# Tuning an antibody against an AP2-like integrase domain

The target is an AP2-like integrase N-terminal domain-containing protein from Lactobacillaceae, possibly just one domain of it: MLFFGNHGDYEVTCKFLDKKGQRIAKKRICHNVSKKEARDGMMNYITNQFSESIDIAHPIKVVAKPTTSR

The starting binder is an antibody Fv: VH: QVQLQQSGPELEKPGASVKISCKASGYNFKVLNRNWVKQSHGKSLEWIGLIFPLFDDTSYNQKFRGKATLTVDKSSSTAYMDLLSLTSEDSAVYFCARFQYSHDKQSYWGSGTPVTVSS VL: DIELTQSPAIMSASPGEKVTMTCSASSSVSFQHWYQQKSGTSPKRWIYDSSYLTSGVPGRFSGSGSGNSYSLTISSVEAEDDATYYCQQKHNLMFTFGSGTKVEIK

Residues are numbered sequentially along each chain, not by an antibody scheme. All structures and binding effects here are computed predictions, not measurements.

The site centers on the target's helical stretch from Lys36 to Glu52, with neighboring strand residues between Arg28 and Val33. Heavy-chain CDR-H1 lies along Lys36 to Asn44, CDR-H2 bridges helix and strand, and the light chain meets Asn48 to Glu52. Each variant is built on and compared with the reference, the best design so far.

## Heavy-chain Asn28Ser + Phe52Tyr and light-chain His91Lys

Predicted affinity is essentially unchanged, so the starting design remains the reference. Heavy-chain Tyr52 keeps the ring's packing against target Tyr45, Asn48 and Gln49 and adds a hydrogen bond to Gln49. Light-chain Lys91 gains a backbone hydrogen bond to target Glu52, but heavy-chain Ser28 gives up asparagine's contacts with target Lys36 and Asp40. Gains and losses may cancel.

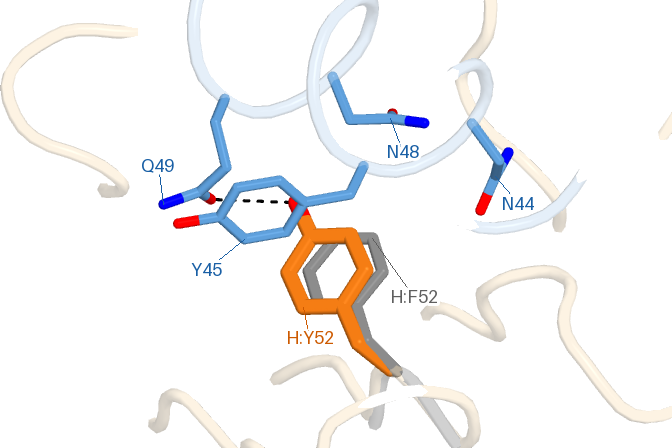
Heavy-chain Phe52Tyr beside target Tyr45, Asn48 and Gln49, with the old side chain gray, the new one orange and target residues blue. In every panel, a dashed line is a polar contact in that particular model; the description keeps to bonds found in a majority of the models.

## Light-chain His91Lys

On its own, this swap leaves predicted affinity level and is not kept. Histidine and lysine both merely graze target Glu52 in CDR-L3. Placing a positive charge near an acid does not guarantee a salt bridge.

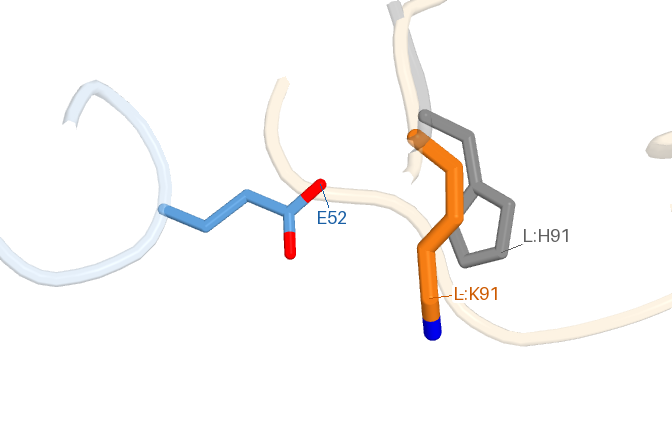
Light-chain His91Lys near target Glu52.

## Heavy-chain Ser102Leu

Predicted affinity is higher, and this variant becomes the reference. The CDR-H3 serine had no stable contact with the target, whereas leucine packs against target Thr47, Ser51, Ile54 and Ile56. The larger, nonpolar side chain probably helps by covering a partly hydrophobic patch that serine could not reach.

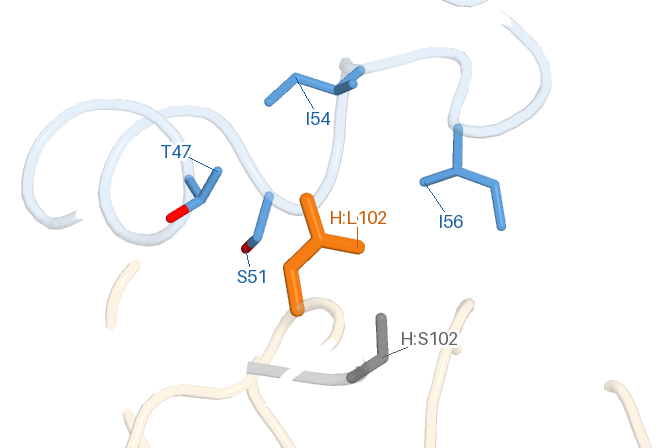
Heavy-chain Ser102Leu with target Thr47, Ser51, Ile54 and Ile56.

## Heavy-chain Asp57Glu + Tyr101Ile and light-chain Phe95Trp

Together these swaps give higher predicted affinity, and all three join Leu102 in the new reference. Heavy-chain Glu57, one methylene longer than aspartate, keeps the salt bridge to target Arg28 and the packing on Tyr45, and adds a hydrogen bond to Tyr45. Heavy-chain Ile101 rests against target Ser51, where tyrosine made no lasting contact. Light-chain Trp95, like the phenylalanine, only brushes target Asn48. The new contacts could explain the gain, but no single swap can be credited.

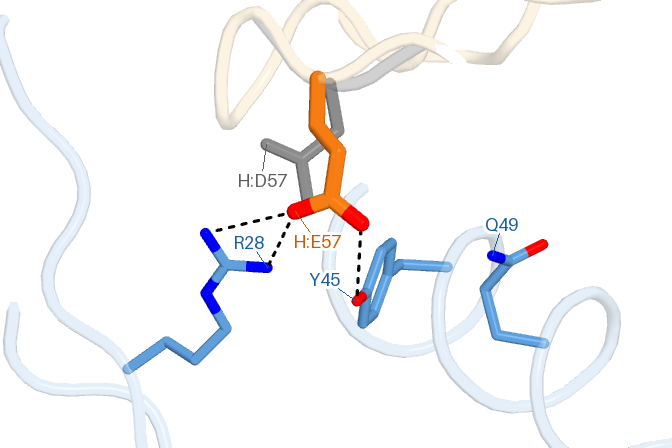
Heavy-chain Asp57Glu with target Arg28, Tyr45 and Gln49.

## Heavy-chain Asn28Met

Predicted affinity hardly moves, and the reference stands. In the current model the CDR-H1 asparagine packs against target Glu37, while methionine lies against Lys36 instead. Trading one contact with an exposed, charged residue for another seems to offer little.

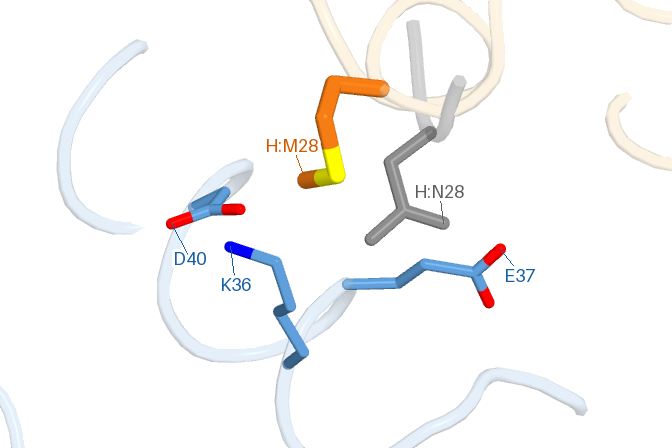
Heavy-chain Asn28Met near target Lys36, Glu37 and Asp40.

## Heavy-chain Val31Ala + Leu50Glu + Phe55Leu

Predicted affinity is much lower, so the set is dropped. Heavy-chain Ala31 keeps target Glu37 but loses Gly41, and Leu55 keeps target Arg28 and Tyr45 but loses Cys30 and Met42. Heavy-chain Glu50 brings a charge to the interface while scarcely reaching target Asn48 and Gln49. Heavy-chain Leu102 also loses three of its target partners, Ser51, Ile54 and Ile56. Thinner packing and an unpaired charge are both plausible causes.

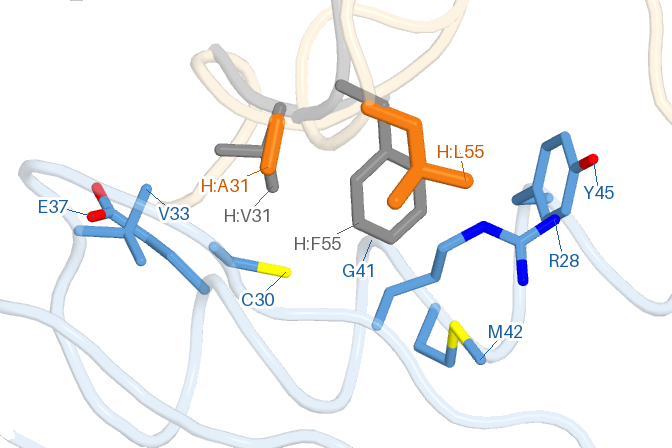
Heavy-chain Phe55Leu and Val31Ala with target Arg28, Cys30, Glu37, Gly41, Met42 and Tyr45.

## Heavy-chain Val31Gly + Leu54Val and light-chain Phe31Ser

This variant has lower predicted affinity and is set aside. Heavy-chain Gly31 replaces valine's packing on target Glu37 and Gly41 with a backbone hydrogen bond to Gly41. Heavy-chain Val54 still meets target Cys30, Val33 and Gly41 but falls short of Ala38 and Met42. Light-chain Ser31 loses the ring's contacts with target Ser51 and Glu52. Every swap shrinks a side chain, so lost packing is the likely cost, though its division among them is unknown.

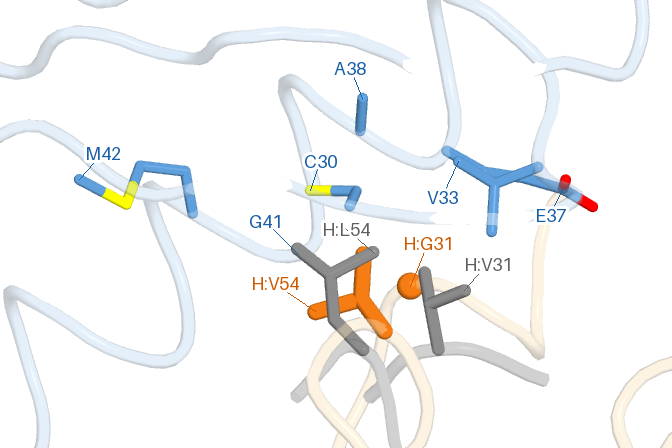
Heavy-chain Leu54Val and Val31Gly with target Cys30, Val33, Glu37, Ala38, Gly41 and Met42.

## Heavy-chain Phe52Leu

Leucine gives lower predicted affinity, so phenylalanine stays. Both touch target Tyr45, Asn48 and Gln49, but the surroundings change. Heavy-chain Leu54 loses target Val33 and Ala38, and heavy-chain framework residue Lys74 loses its hydrogen bond to the backbone of target His31. The flat ring may help seat CDR-H2, so a swap can keep its own partners and still disturb its neighbors.

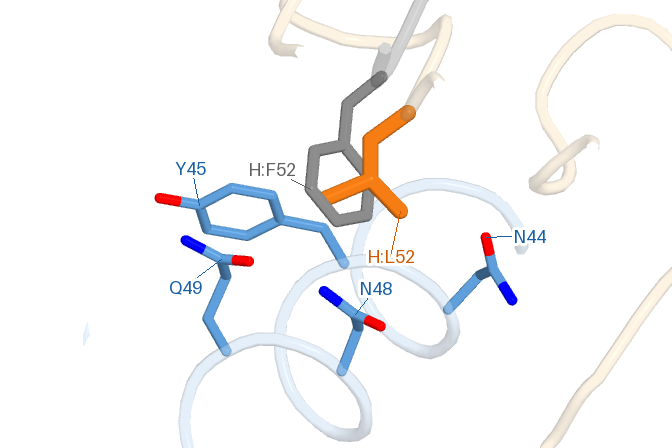
Heavy-chain Phe52Leu beside target Asn44, Tyr45, Asn48 and Gln49.

## Heavy-chain Leu32Thr

Predicted affinity is lower, and the swap is discarded. Leucine packs against target Asn44, which the shorter threonine only skims. Heavy-chain Asn33 also loses its packing and backbone hydrogen bond to Asn44, and heavy-chain Lys30 stops packing on target Glu37. Heavy-chain Val31 gains contacts with target Asp40 and Asn44, but these apparently do not compensate.

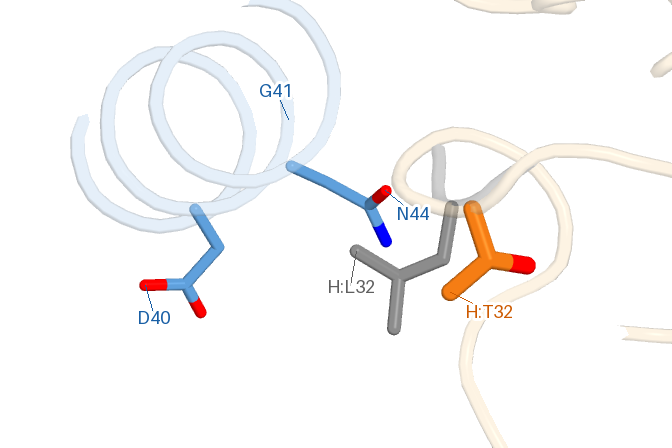
Heavy-chain Leu32Thr near target Asp40, Gly41 and Asn44.

## Heavy-chain Leu32His

Histidine also yields lower predicted affinity, leaving the reference in place. It replaces leucine's packing with a hydrogen bond to target Asn44, yet heavy-chain Asn33 and Lys30 lose the same contacts as with threonine. That shared pattern suggests leucine's shape positions CDR-H1 against the helix, a role the new hydrogen bond does not fill.

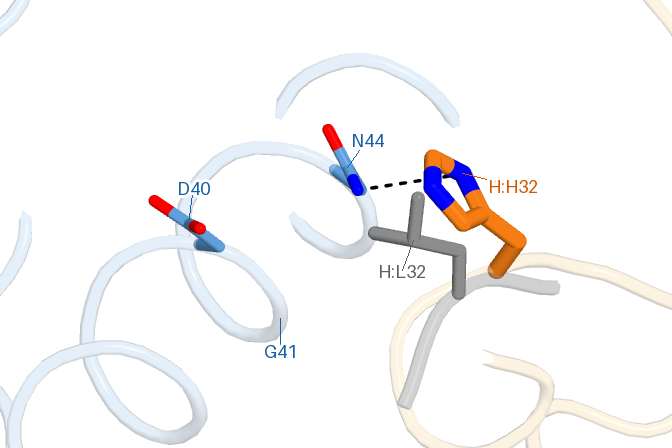
Heavy-chain Leu32His near target Asp40, Gly41 and Asn44.

## Light-chain Asn92Arg

Predicted affinity is about the same, and asparagine is retained. Both residues hydrogen-bond to target Glu52 through their own backbone, an interaction that needs no particular side chain. Arginine forms no salt bridge, and new contacts between light-chain Ser30 and Glu52 bring no evident benefit.

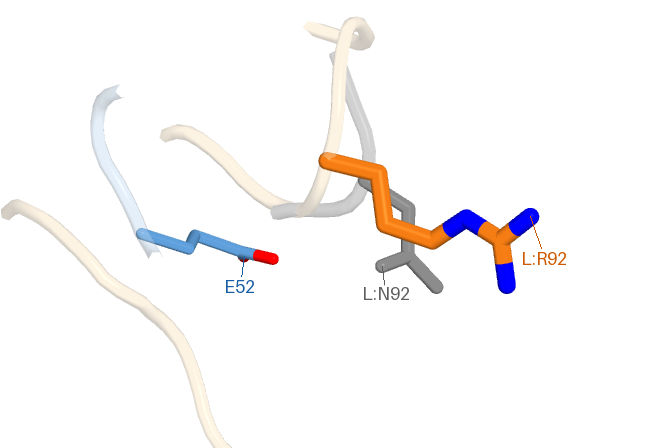
Light-chain Asn92Arg beside target Glu52.

## Heavy-chain Lys30Tyr

The result is lower predicted affinity, so lysine stays. In the reference it packs against target Glu37, forms a salt bridge with it and hydrogen-bonds to target His7. Tyrosine packs on Val33 and Glu37 but makes neither polar link. Heavy-chain Val31 also loses target Gly41, and Leu54 loses Ala38 and Met42. A well-paired charge seems worth more here than added bulk.

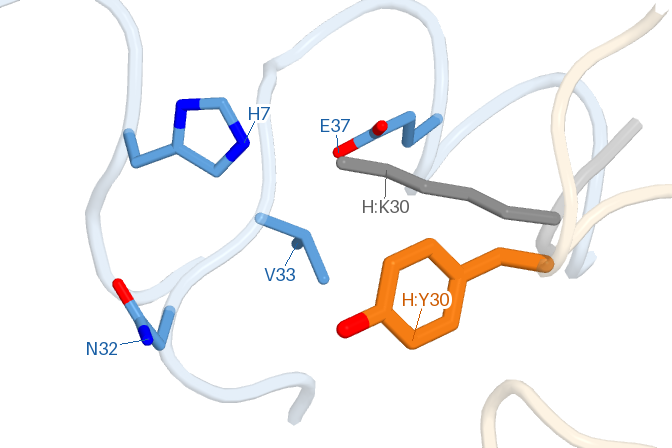
Heavy-chain Lys30Tyr with target His7, Asn32, Val33 and Glu37.

## Heavy-chain Phe52Met

With methionine, predicted affinity is lower, and the reference holds. The flexible side chain keeps only target Tyr45, losing Asn48 and Gln49. Heavy-chain Leu54 and Lys74 suffer the same losses as with Phe52Leu. Since the earlier variant containing tyrosine held level, this position appears to prefer an aromatic ring over hydrophobicity alone.

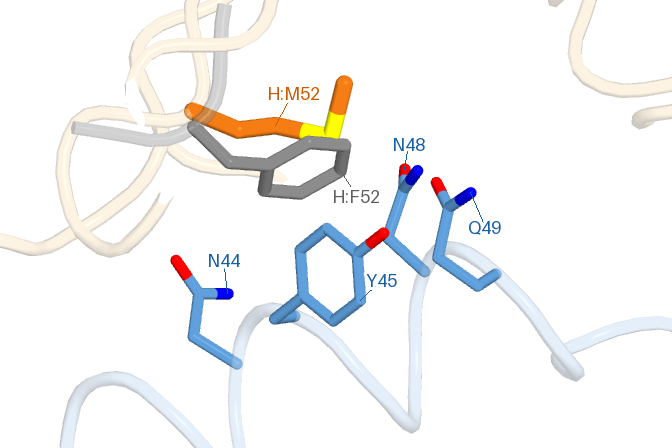
Heavy-chain Phe52Met beside target Asn44, Tyr45, Asn48 and Gln49.

## Heavy-chain Leu32Lys and light-chain Phe31Leu + Lys90Ile

Predicted affinity comes out lower, and none of these swaps is kept. Heavy-chain Lys32 still packs on target Asn44, and light-chain Leu31 on target Ser51 and Glu52. Light-chain Ile90 touches Glu52 but cannot replace lysine's hydrogen bonds to target Ser51 and the Asn48 backbone. Those bonds may matter, but other replacements of heavy-chain Leu32 were costly alone, so the cause remains uncertain.

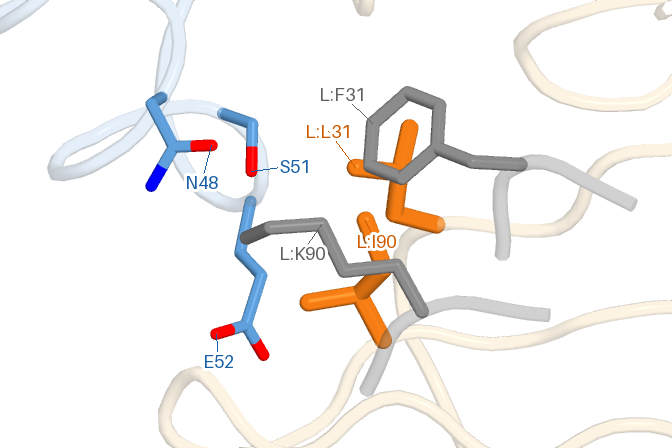
Light-chain Lys90Ile and Phe31Leu with target Asn48, Ser51 and Glu52.

## Heavy-chain Tyr27Arg

There is no clear change in predicted affinity, and the reference is unaltered. Tyrosine packs against target Lys36, whereas arginine finds no stable partner. This peripheral contact may be dispensable, or small gains elsewhere, such as a hydrogen bond from heavy-chain His103 to the target Ile56 backbone, may offset its loss.

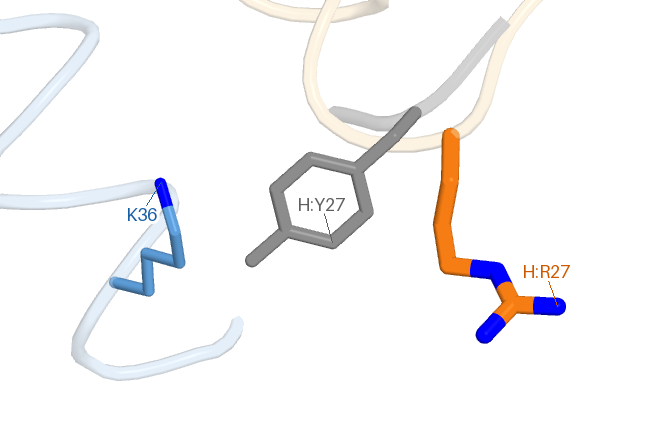
Heavy-chain Tyr27Arg near target Lys36.

## Heavy-chain Leu32Thr + Phe55Met and light-chain Asn92Tyr

Predicted affinity is far lower, and the variant is dropped. Heavy-chain Thr32 again only skims target Asn44. Heavy-chain Met55 keeps the ring's partners, target Arg28, Cys30, Met42 and Tyr45, and adds a backbone hydrogen bond to Arg28. Light-chain Tyr92 keeps the backbone bond to target Glu52 and adds packing. However, heavy-chain Phe52 loses target Gln49, and Leu54 loses Ala38 and Met42. Leu32Thr probably contributes, but the contacts do not fully explain so large a fall.

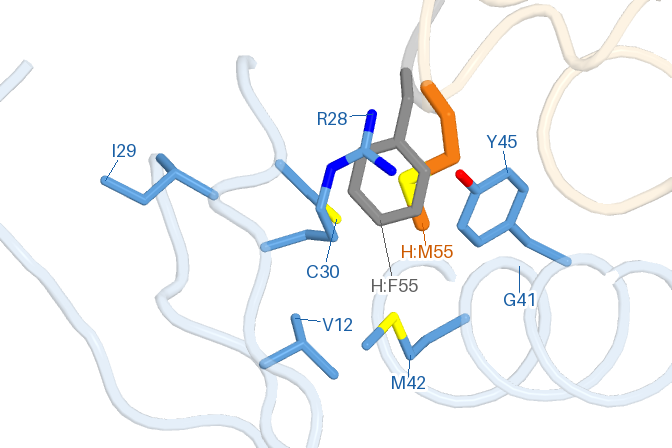
Heavy-chain Phe55Met with target Arg28, Cys30, Met42 and Tyr45.

## The best design

The best design carries heavy-chain Asp57Glu + Tyr101Ile + Ser102Leu and light-chain Phe95Trp. Its interface is modelled with confidence, and its predicted affinity is much higher than that of the starting design.

Its sequences are: VH: QVQLQQSGPELEKPGASVKISCKASGYNFKVLNRNWVKQSHGKSLEWIGLIFPLFDETSYNQKFRGKATLTVDKSSSTAYMDLLSLTSEDSAVYFCARFQILHDKQSYWGSGTPVTVSS VL: DIELTQSPAIMSASPGEKVTMTCSASSSVSFQHWYQQKSGTSPKRWIYDSSYLTSGVPGRFSGSGSGNSYSLTISSVEAEDDATYYCQQKHNLMWTFGSGTKVEIK

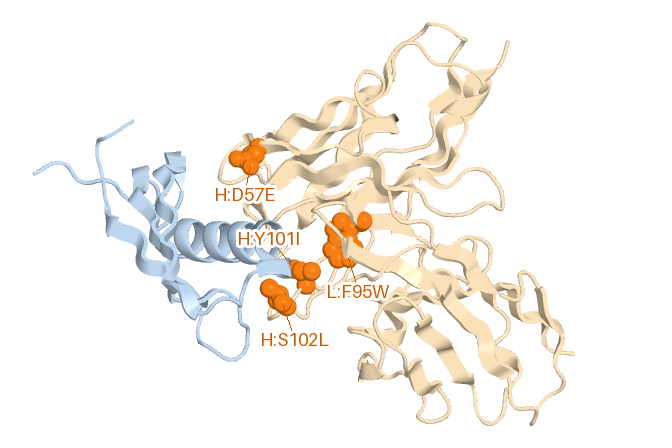
The whole complex, with the target pale blue, the binder pale orange and side chains that differ from the start as orange spheres.

## What this target wants from a binder

The predictions favor a nonpolar side chain at heavy-chain 102 that reaches target Thr47, Ser51, Ile54 and Ile56. Leucine here is the only gain traced to a single swap. They also favor an aromatic ring at heavy-chain 52 against target Tyr45, Asn48 and Gln49, leucine at heavy-chain 32 against target Asn44, and lysine at heavy-chain 30 paired with target Glu37.

Evidence from combined swaps is less direct. It supports keeping heavy-chain Val31, Leu54 and Phe55 packed around target Cys30, Gly41 and Met42, and light-chain Phe31 and Lys90 near target Ser51. It also supports heavy-chain Glu57, which links target Arg28 and Tyr45, together with heavy-chain Ile101 and light-chain Trp95.

Heavy-chain 27 and 28 and light-chain 91 and 92 tolerate some changes without predicted benefit. The models argue against shrinking well-packed side chains, giving up paired charges, and chasing a new hydrogen bond at the expense of neighboring contacts.